The target is an ACB domain-containing protein from Ditrysia.

Target sequence: MSDAEFQKVAEAVRNWKTRPSDNENLAMYSLYKQATIGDVNISAPGLTDVVASAKFKAWSDRKGISKDDAKKQYIDLAAQLSPKYA

Starting nanobody, numbered sequentially along the chain: EVKLVESGGGLVQPGGSLRLSCAASGSISGFDEMGWYRQTPGKQRDLVADILEIPFLFYGDSVKGRFTISRDNTKNTVYLQMNSLKPEDTAVYYCYGVLNDGKEYWGQGTQVTVSS

Predicted structure:
Amino acid sequence: MSDAEFQKVAEAVRNWKTRPSDNENLAMYSLYKQATIGDVNISAPGLTDVVASAKFKAWSDRKGISKDDAKKQYIDLAAQLSPKYA
Amino acid sequence: EVKLVESGGGLVQPGGSLRLSCAASGSISGFDEMGWYRQTPGKQRDLVADILEIPFLFYGDSVKGRFTISRDNTKNTVYLQMNSLKPEDTAVYYCYGVLNDGKEYWGQGTQVTVSS
């Protein structure tokens, strides 16, 4: 699956009319980070920071997924969510 | 040394608007993520908004629909447009940024006061 397809889908997501739910947004965010950076490369945030902890956990849970597989999963998830938010 | 400097805070009436800015000084290649937290005395810091270099935005529940985060093309400046301000939005607003290597930087904070 080419990087061009991933970038096309990412651009389409940027143009969605409404914002996904927090959990859907975390799922998309974490796949995007895994696809572009790879495994989590930041320190765990303070536990009192609920949103930062959720973002960190979501990205950390993707650890070990290859960049290519993360791109594919991102594309699949975007297709699933597109009827609700596009 | 890299420093984040907030501006745009102040006193505003309920229903009003403010635009916060935060710019990095120093030699840096750009932040992977930037965002804003806020804190009132005696409470934990709350995420206000966060923006990734590519299109992902996160907002705290209490500000959704009223606040908009954005950043410039240099990736060193982040903005927070705050509309329909409420007294509950009164807080010190802290800018932060995270580099690709995971290193975090924080501003000193700017006061926003929403009062009649």
């Amino acid at each position: 699956m080419s990087d061009a397809e991933f970038q096309k889908v990412a651009e389409a997501v940027r143009n969605w009319k409404t914002r996904p739910s927090d959990n859907e947004n975390l799922a998309m965010y974490s796949l995007y980070k895994q696809a572009t950076i790879g495994d989590v490369n930041i320190s765990a945030p303070g536990l009192t920071d609920v949103v930062a902890s959720a973002k960190f956990k979501a990205w950390s849970d993707r650890k070990g997924i290859s960049k290519d597989d993360a791109k594919k999963q991102y594309i699949d998830l975007a297709a699933q969510l597109s009827p609700k938010y596009a | 040394e890299v420093k984040l400097v907030e501006s745009g805070g102040g006193l505003v009436q309920p229903g009003g608007s403010l635009r916060l800015s935060c710019a990095a000084s120093g030699s840096i290649s750009g932040f992977d993520e930037m965002g804003w937290y806020r804190q009132t005395p005696g409470k934990q810091r709350d995420l206000v908004a966060d923006i990734l270099e590519i299109p992902f935005l996160f907002y705290g529940d209490s500000v959704k629909g009223r606040f908009t985060i954005s950043r410039d093309n240099t990736k060193n400046t982040v903005y927070l447009q705050m509309n329909s301000l409420k007294p509950e939005d009164t807080a010190v607003y802290y800018c932060y940024g995270v580099l690709n290597d995971g290193k975090e930087y924080w501003g000193q904070g700017t006061q926003v006061t929403v009062s009649s």

All structures and binding effects here come from computation, not measurement.

## Design 1: V98L

Problem: Binder Val98 lies in CDR3, with unknown contacts because the starting nanobody has no reliable pose. Is V98L a predicted upgrade for binding?

Solution: Yes, a large one, and it becomes the running best. Leu98 rests against target Ile42, which its longer hydrophobic side chain probably reaches more easily.

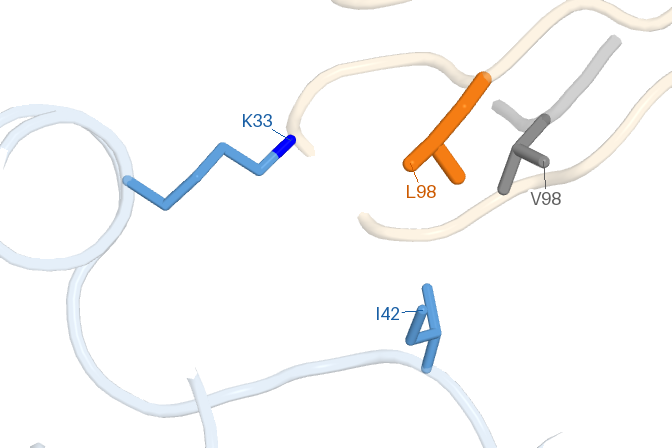
V98L beside target Lys33 and Ile42, with the old side chain gray, the new one orange and target residues blue. Dashes in these pictures mark polar contacts in a single prediction; the text counts only contacts that most of the models share.

## Design 2: E33L

Problem: Binder Glu33 in CDR1 hydrogen-bonds to target Tyr29 and forms salt bridges with target Lys33 and Lys55. What does E33L do to predicted affinity?

Solution: It reduces it sharply, leaving no dependable pose. Leucine offers neither charge nor hydrogen bonding, so the lysines likely lose an important partner.

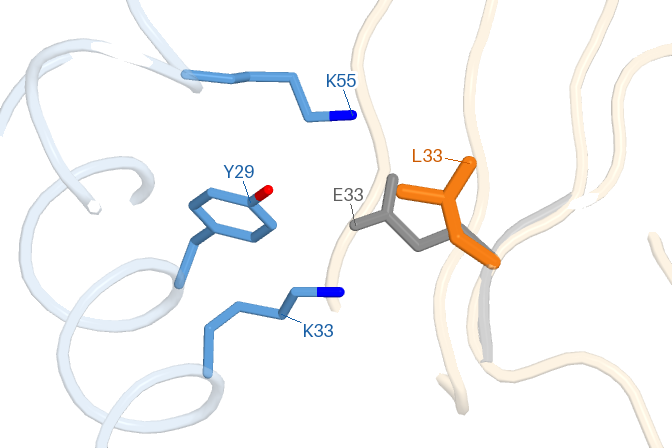
E33L overlaid on the earlier pose, with target Tyr29, Lys33 and Lys55.

## Design 3: D101F

Problem: Binder Asp101 in CDR3 grazes target Asn41. Does D101F at least match the running best in predicted binding?

Solution: No, it falls far short, and its placement becomes uncertain. So faint a contact does not explain this, though an aromatic ring may suit this polar spot poorly.

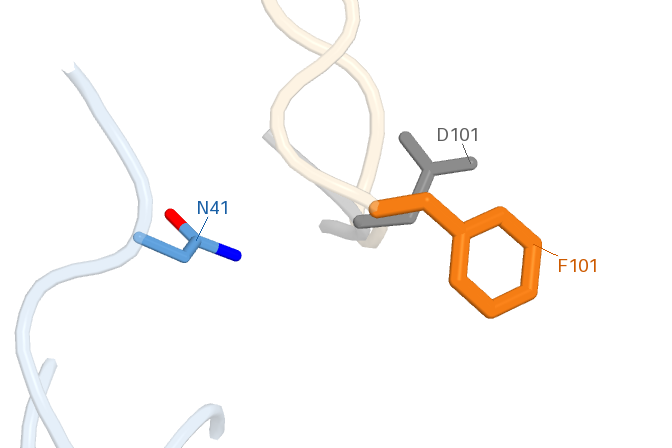
D101F overlaid on the earlier pose, near target Asn41.

## Design 4: G102L

Problem: Binder Gly102 in CDR3 brushes target Asn41 and Ile42. Would G102L be expected to bind more weakly or more strongly?

Solution: Much more weakly, with no settled pose. The loop may need glycine's small size or backbone freedom.

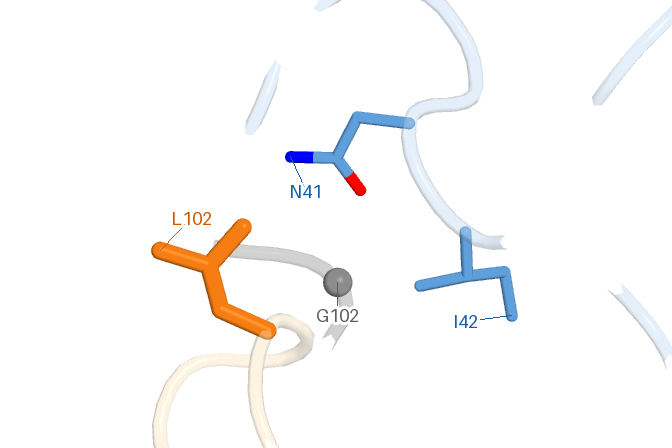
G102L near target Asn41 and Ile42.

## Design 5: I54P

Problem: Binder Ile54 in CDR2 leans on target Arg14. With I54P, would the modelled complex be more or less stable?

Solution: About equally stable, so the running best stays. Pro54 also meets Arg14, apparently standing in for isoleucine, although binder Glu33 loses its hydrogen bond to target Tyr29.

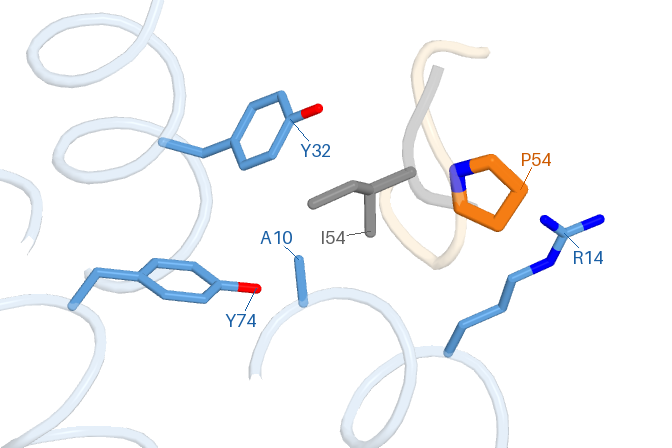
I54P with target Ala10, Arg14, Tyr32 and Tyr74.

## Design 6: Y59K

Problem: Binder Tyr59 in CDR2 has only slight contact with target Val51. Does Y59K tighten or loosen the modelled complex?

Solution: It loosens it greatly, and no reliable pose remains. The lost contact seems too small to be the cause, so tyrosine may support the nanobody's own structure.

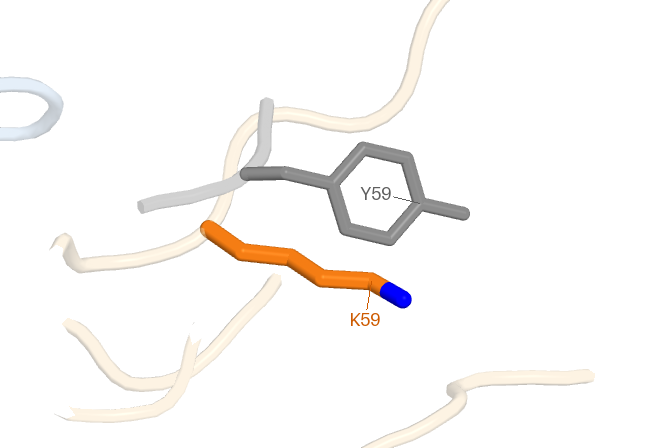
Y59K, with no target residue close enough to draw.

## Design 7: L57T

Problem: Binder Leu57 in CDR2 makes backbone hydrogen bonds with target Arg19 and Asn25. Is L57T a predicted upgrade?

Solution: No, it is a sideways move and is not kept. Thr57 retains the Asn25 bond but loses the Arg19 one. Contact through the backbone may explain why the side chain matters little.

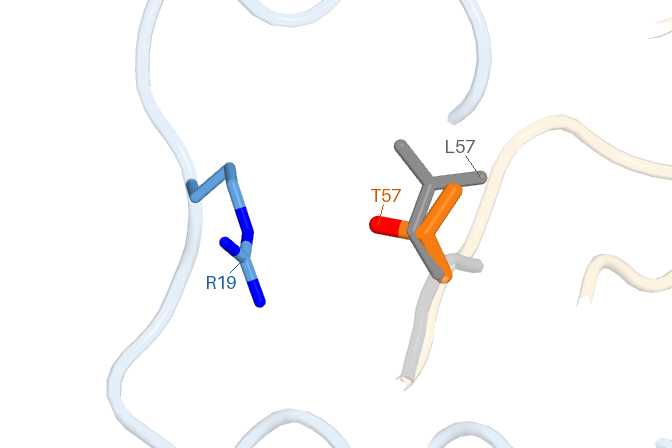
L57T near target Arg19.

## Design 8: D32Y

Problem: Binder Asp32 in CDR1 forms a salt bridge with target Lys33. How does D32Y affect predicted affinity?

Solution: It lowers it steeply, and the binder cannot be placed with confidence. Tyrosine removes the charge pairing, and its bulk probably adds crowding.

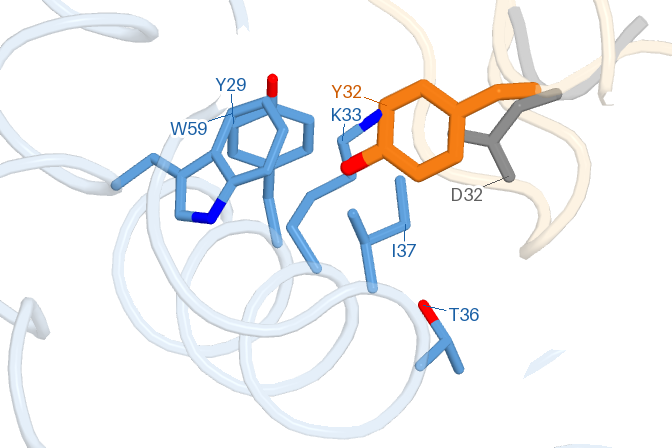
D32Y overlaid on the earlier pose, with target Tyr29, Lys33, Thr36, Ile37 and Trp59.

## Design 9: N100R

Problem: Binder Asn100 in CDR3 sits against target Ile37 and makes a backbone hydrogen bond with target Asn41. Does N100R bind at least as well as the running best in the model?

Solution: Yes, it surpasses it, making V98L+N100R the running best. Arg100 keeps both contacts and hydrogen-bonds to the backbone of target Thr36, probably thanks to its long reach and polar tip. Binder Leu47 also gains contact with target Ala52.

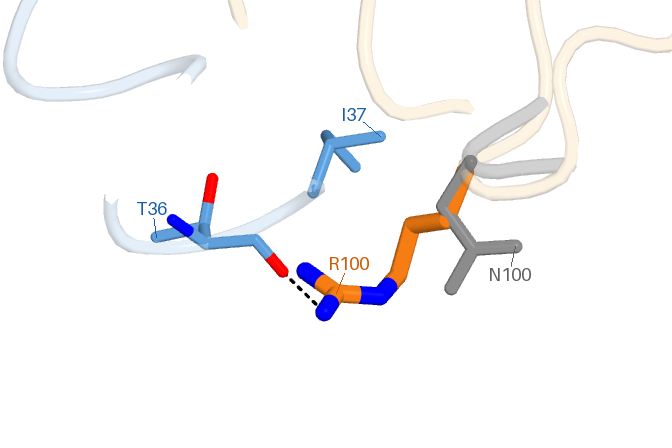
N100R beside target Thr36 and Ile37.

## Design 10: L52S

Problem: Binder Leu52 in CDR2 nestles against target Tyr29 and Tyr32. Would L52S be expected to bind more weakly or more strongly?

Solution: Probably neither, so the running best stands. Ser52 only skims Tyr29, but new contacts may compensate. Binder Ile54 meets target Ala10 and makes a backbone hydrogen bond with target Arg14, while binder Leu57 makes one with target Asn25.

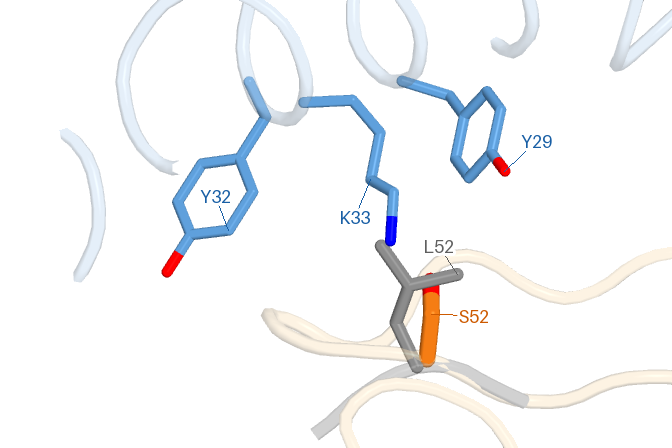
L52S with target Tyr29, Tyr32 and Lys33.

## Design 11: G102Q

Problem: Binder Gly102 still lightly touches target Asn41 and Ile42. Would G102Q make the modelled complex more or less stable?

Solution: Far less stable, with no trustworthy pose. Polar glutamine fares like hydrophobic leucine, suggesting that space or backbone shape matters here more than polarity.

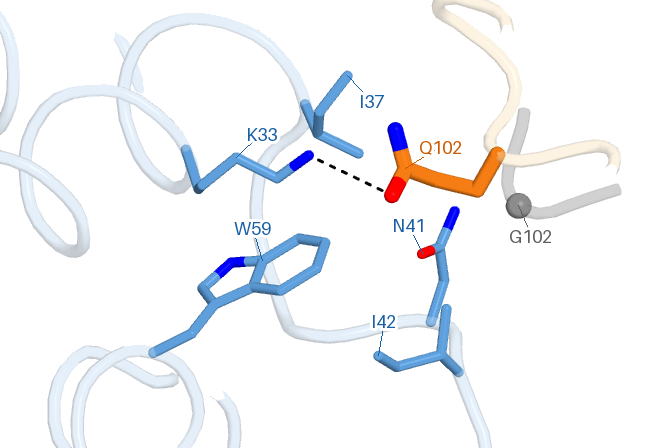
G102Q with target Lys33, Ile37, Asn41, Ile42 and Trp59.

## Design 12: D32S

Problem: Binder Asp32 pairs its charge with target Lys33. Does D32S tighten or loosen the modelled complex?

Solution: It loosens it. Ser32 hydrogen-bonds to Lys33, likely an incomplete replacement for the salt bridge. Binder Leu47 leaves target Ala52, while binder Phe56 reaches target Tyr74 and binder Leu57 and Phe58 engage target Asn25.

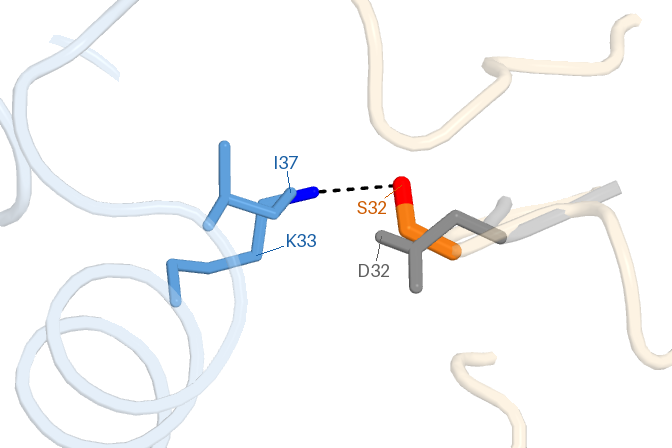
D32S near target Lys33 and Ile37.

## Design 13: Y59W

Problem: Binder Tyr59 just grazes target Val51. Is Y59W an upgrade for predicted binding?

Solution: No, it is a large downgrade. Trp59 also grazes Val51, but contacts shift elsewhere. Binder Leu47 loses its backbone hydrogen bond with target Asp49 and its contact with target Ala52, and binder Leu57 loses its bond with target Arg19. Binder Tyr37 and Phe56 newly reach target Asp49 and Tyr74, respectively. Together with Y59K, this suggests tyrosine helps position its neighbours.

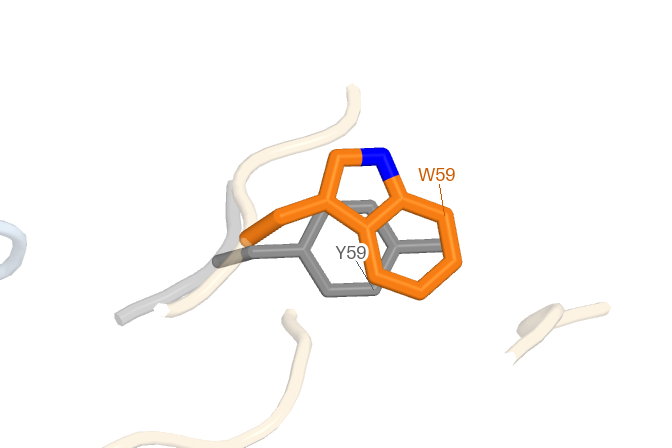
Y59W, with no target residue near enough to show.

## Design 14: R100F

Problem: Binder Arg100 contacts target Ile37 and hydrogen-bonds with target Asn41 and the Thr36 backbone. What does R100F do to predicted affinity?

Solution: It reduces it. Phe100 keeps the Ile37 and Asn41 contacts but, like the original asparagine, lacks the Thr36 bond. That bond is therefore the likely source of arginine's advantage.

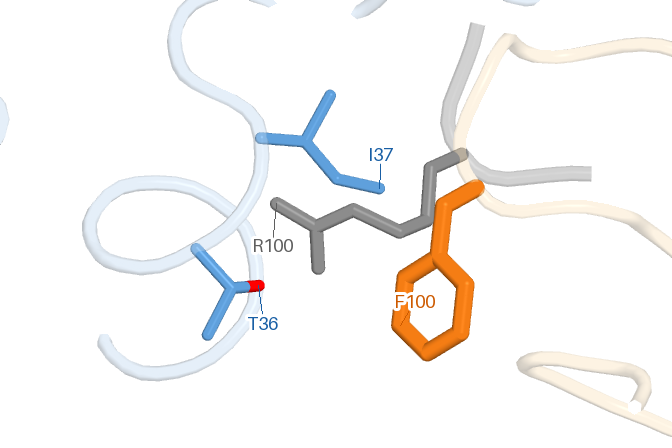
R100F beside target Thr36 and Ile37.

## Design 15: F58Y

Problem: Binder Phe58 in CDR2 lies against target Leu26, Tyr29 and Lys55. Does F58Y at least equal the running best in predicted binding?

Solution: No, it falls well short, without a dependable pose. The added hydroxyl may lack room or a hydrogen-bond partner in this largely hydrophobic site.

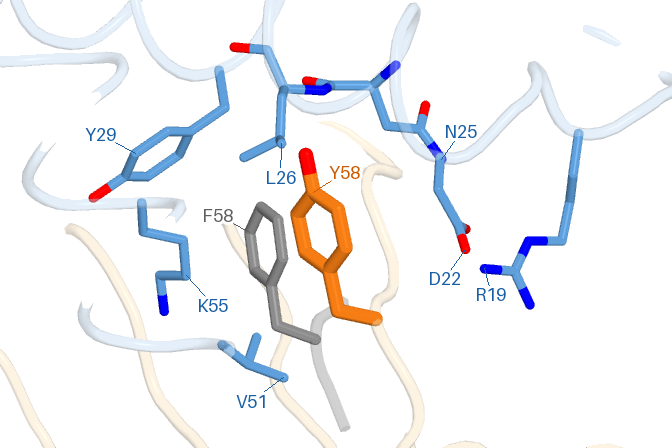
F58Y among target residues including Asn25, Leu26, Tyr29, Val51 and Lys55.

## Design 16: I54P

Problem: In the running best, V98L+N100R, binder Ile54 rests on target Tyr32. Would I54P be expected to bind more weakly or more strongly here?

Solution: More strongly, most likely, and it is kept. Pro54 sits against target Arg14, while binder Pro55 gains contact with target Pro20 and a backbone hydrogen bond with target Asn25. Consecutive prolines may hold CDR2 in a favorable shape. The same substitution was neutral before N100R, so its benefit appears to depend on context.

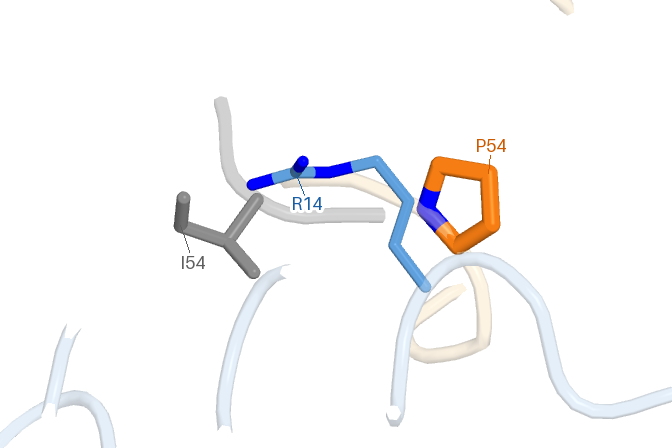
I54P near target Arg14, with the old binder overlaid on the new pose.

## What the predictions favor

The best design overall is V98L+N100R+I54P, which has a confidently modelled interface and far better predicted binding than the start.

Final sequence: EVKLVESGGGLVQPGGSLRLSCAASGSISGFDEMGWYRQTPGKQRDLVADILEPPFLFYGDSVKGRFTISRDNTKNTVYLQMNSLKPEDTAVYYCYGLLRDGKEYWGQGTQVTVSS

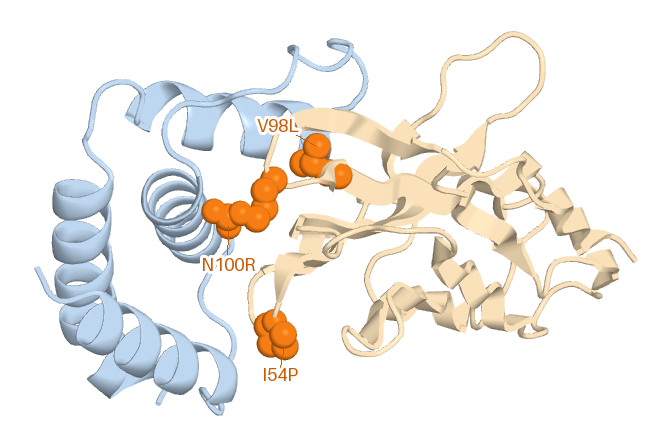
The final complex, with the target pale blue, the binder pale orange and side chains that differ from the start as orange spheres.

The predictions favor acidic side chains at binder positions 32 and 33, facing target Lys33 and Lys55. Further salt bridges join binder Asp50, Glu53 and Lys64 to target Lys55, Arg14 and Asp22, respectively, though these go untested.

In CDR3, they favor leucine at 98 against target Ile42 and arginine at 100 reaching the target's Thr36 backbone. In CDR2, they favor phenylalanine at 58 against target Leu26, Tyr29 and Lys55, and proline at 54 when Arg100 is present. Binder positions 52 and 57 each tolerate a smaller polar residue.

The changes to avoid are neutralizing binder Asp32 or Glu33, adding a hydroxyl to Phe58 and putting phenylalanine at 100 or 101. Binder Tyr59 and Gly102 are also best retained, since both hardly touch the target, yet every replacement tried greatly weakens predicted binding.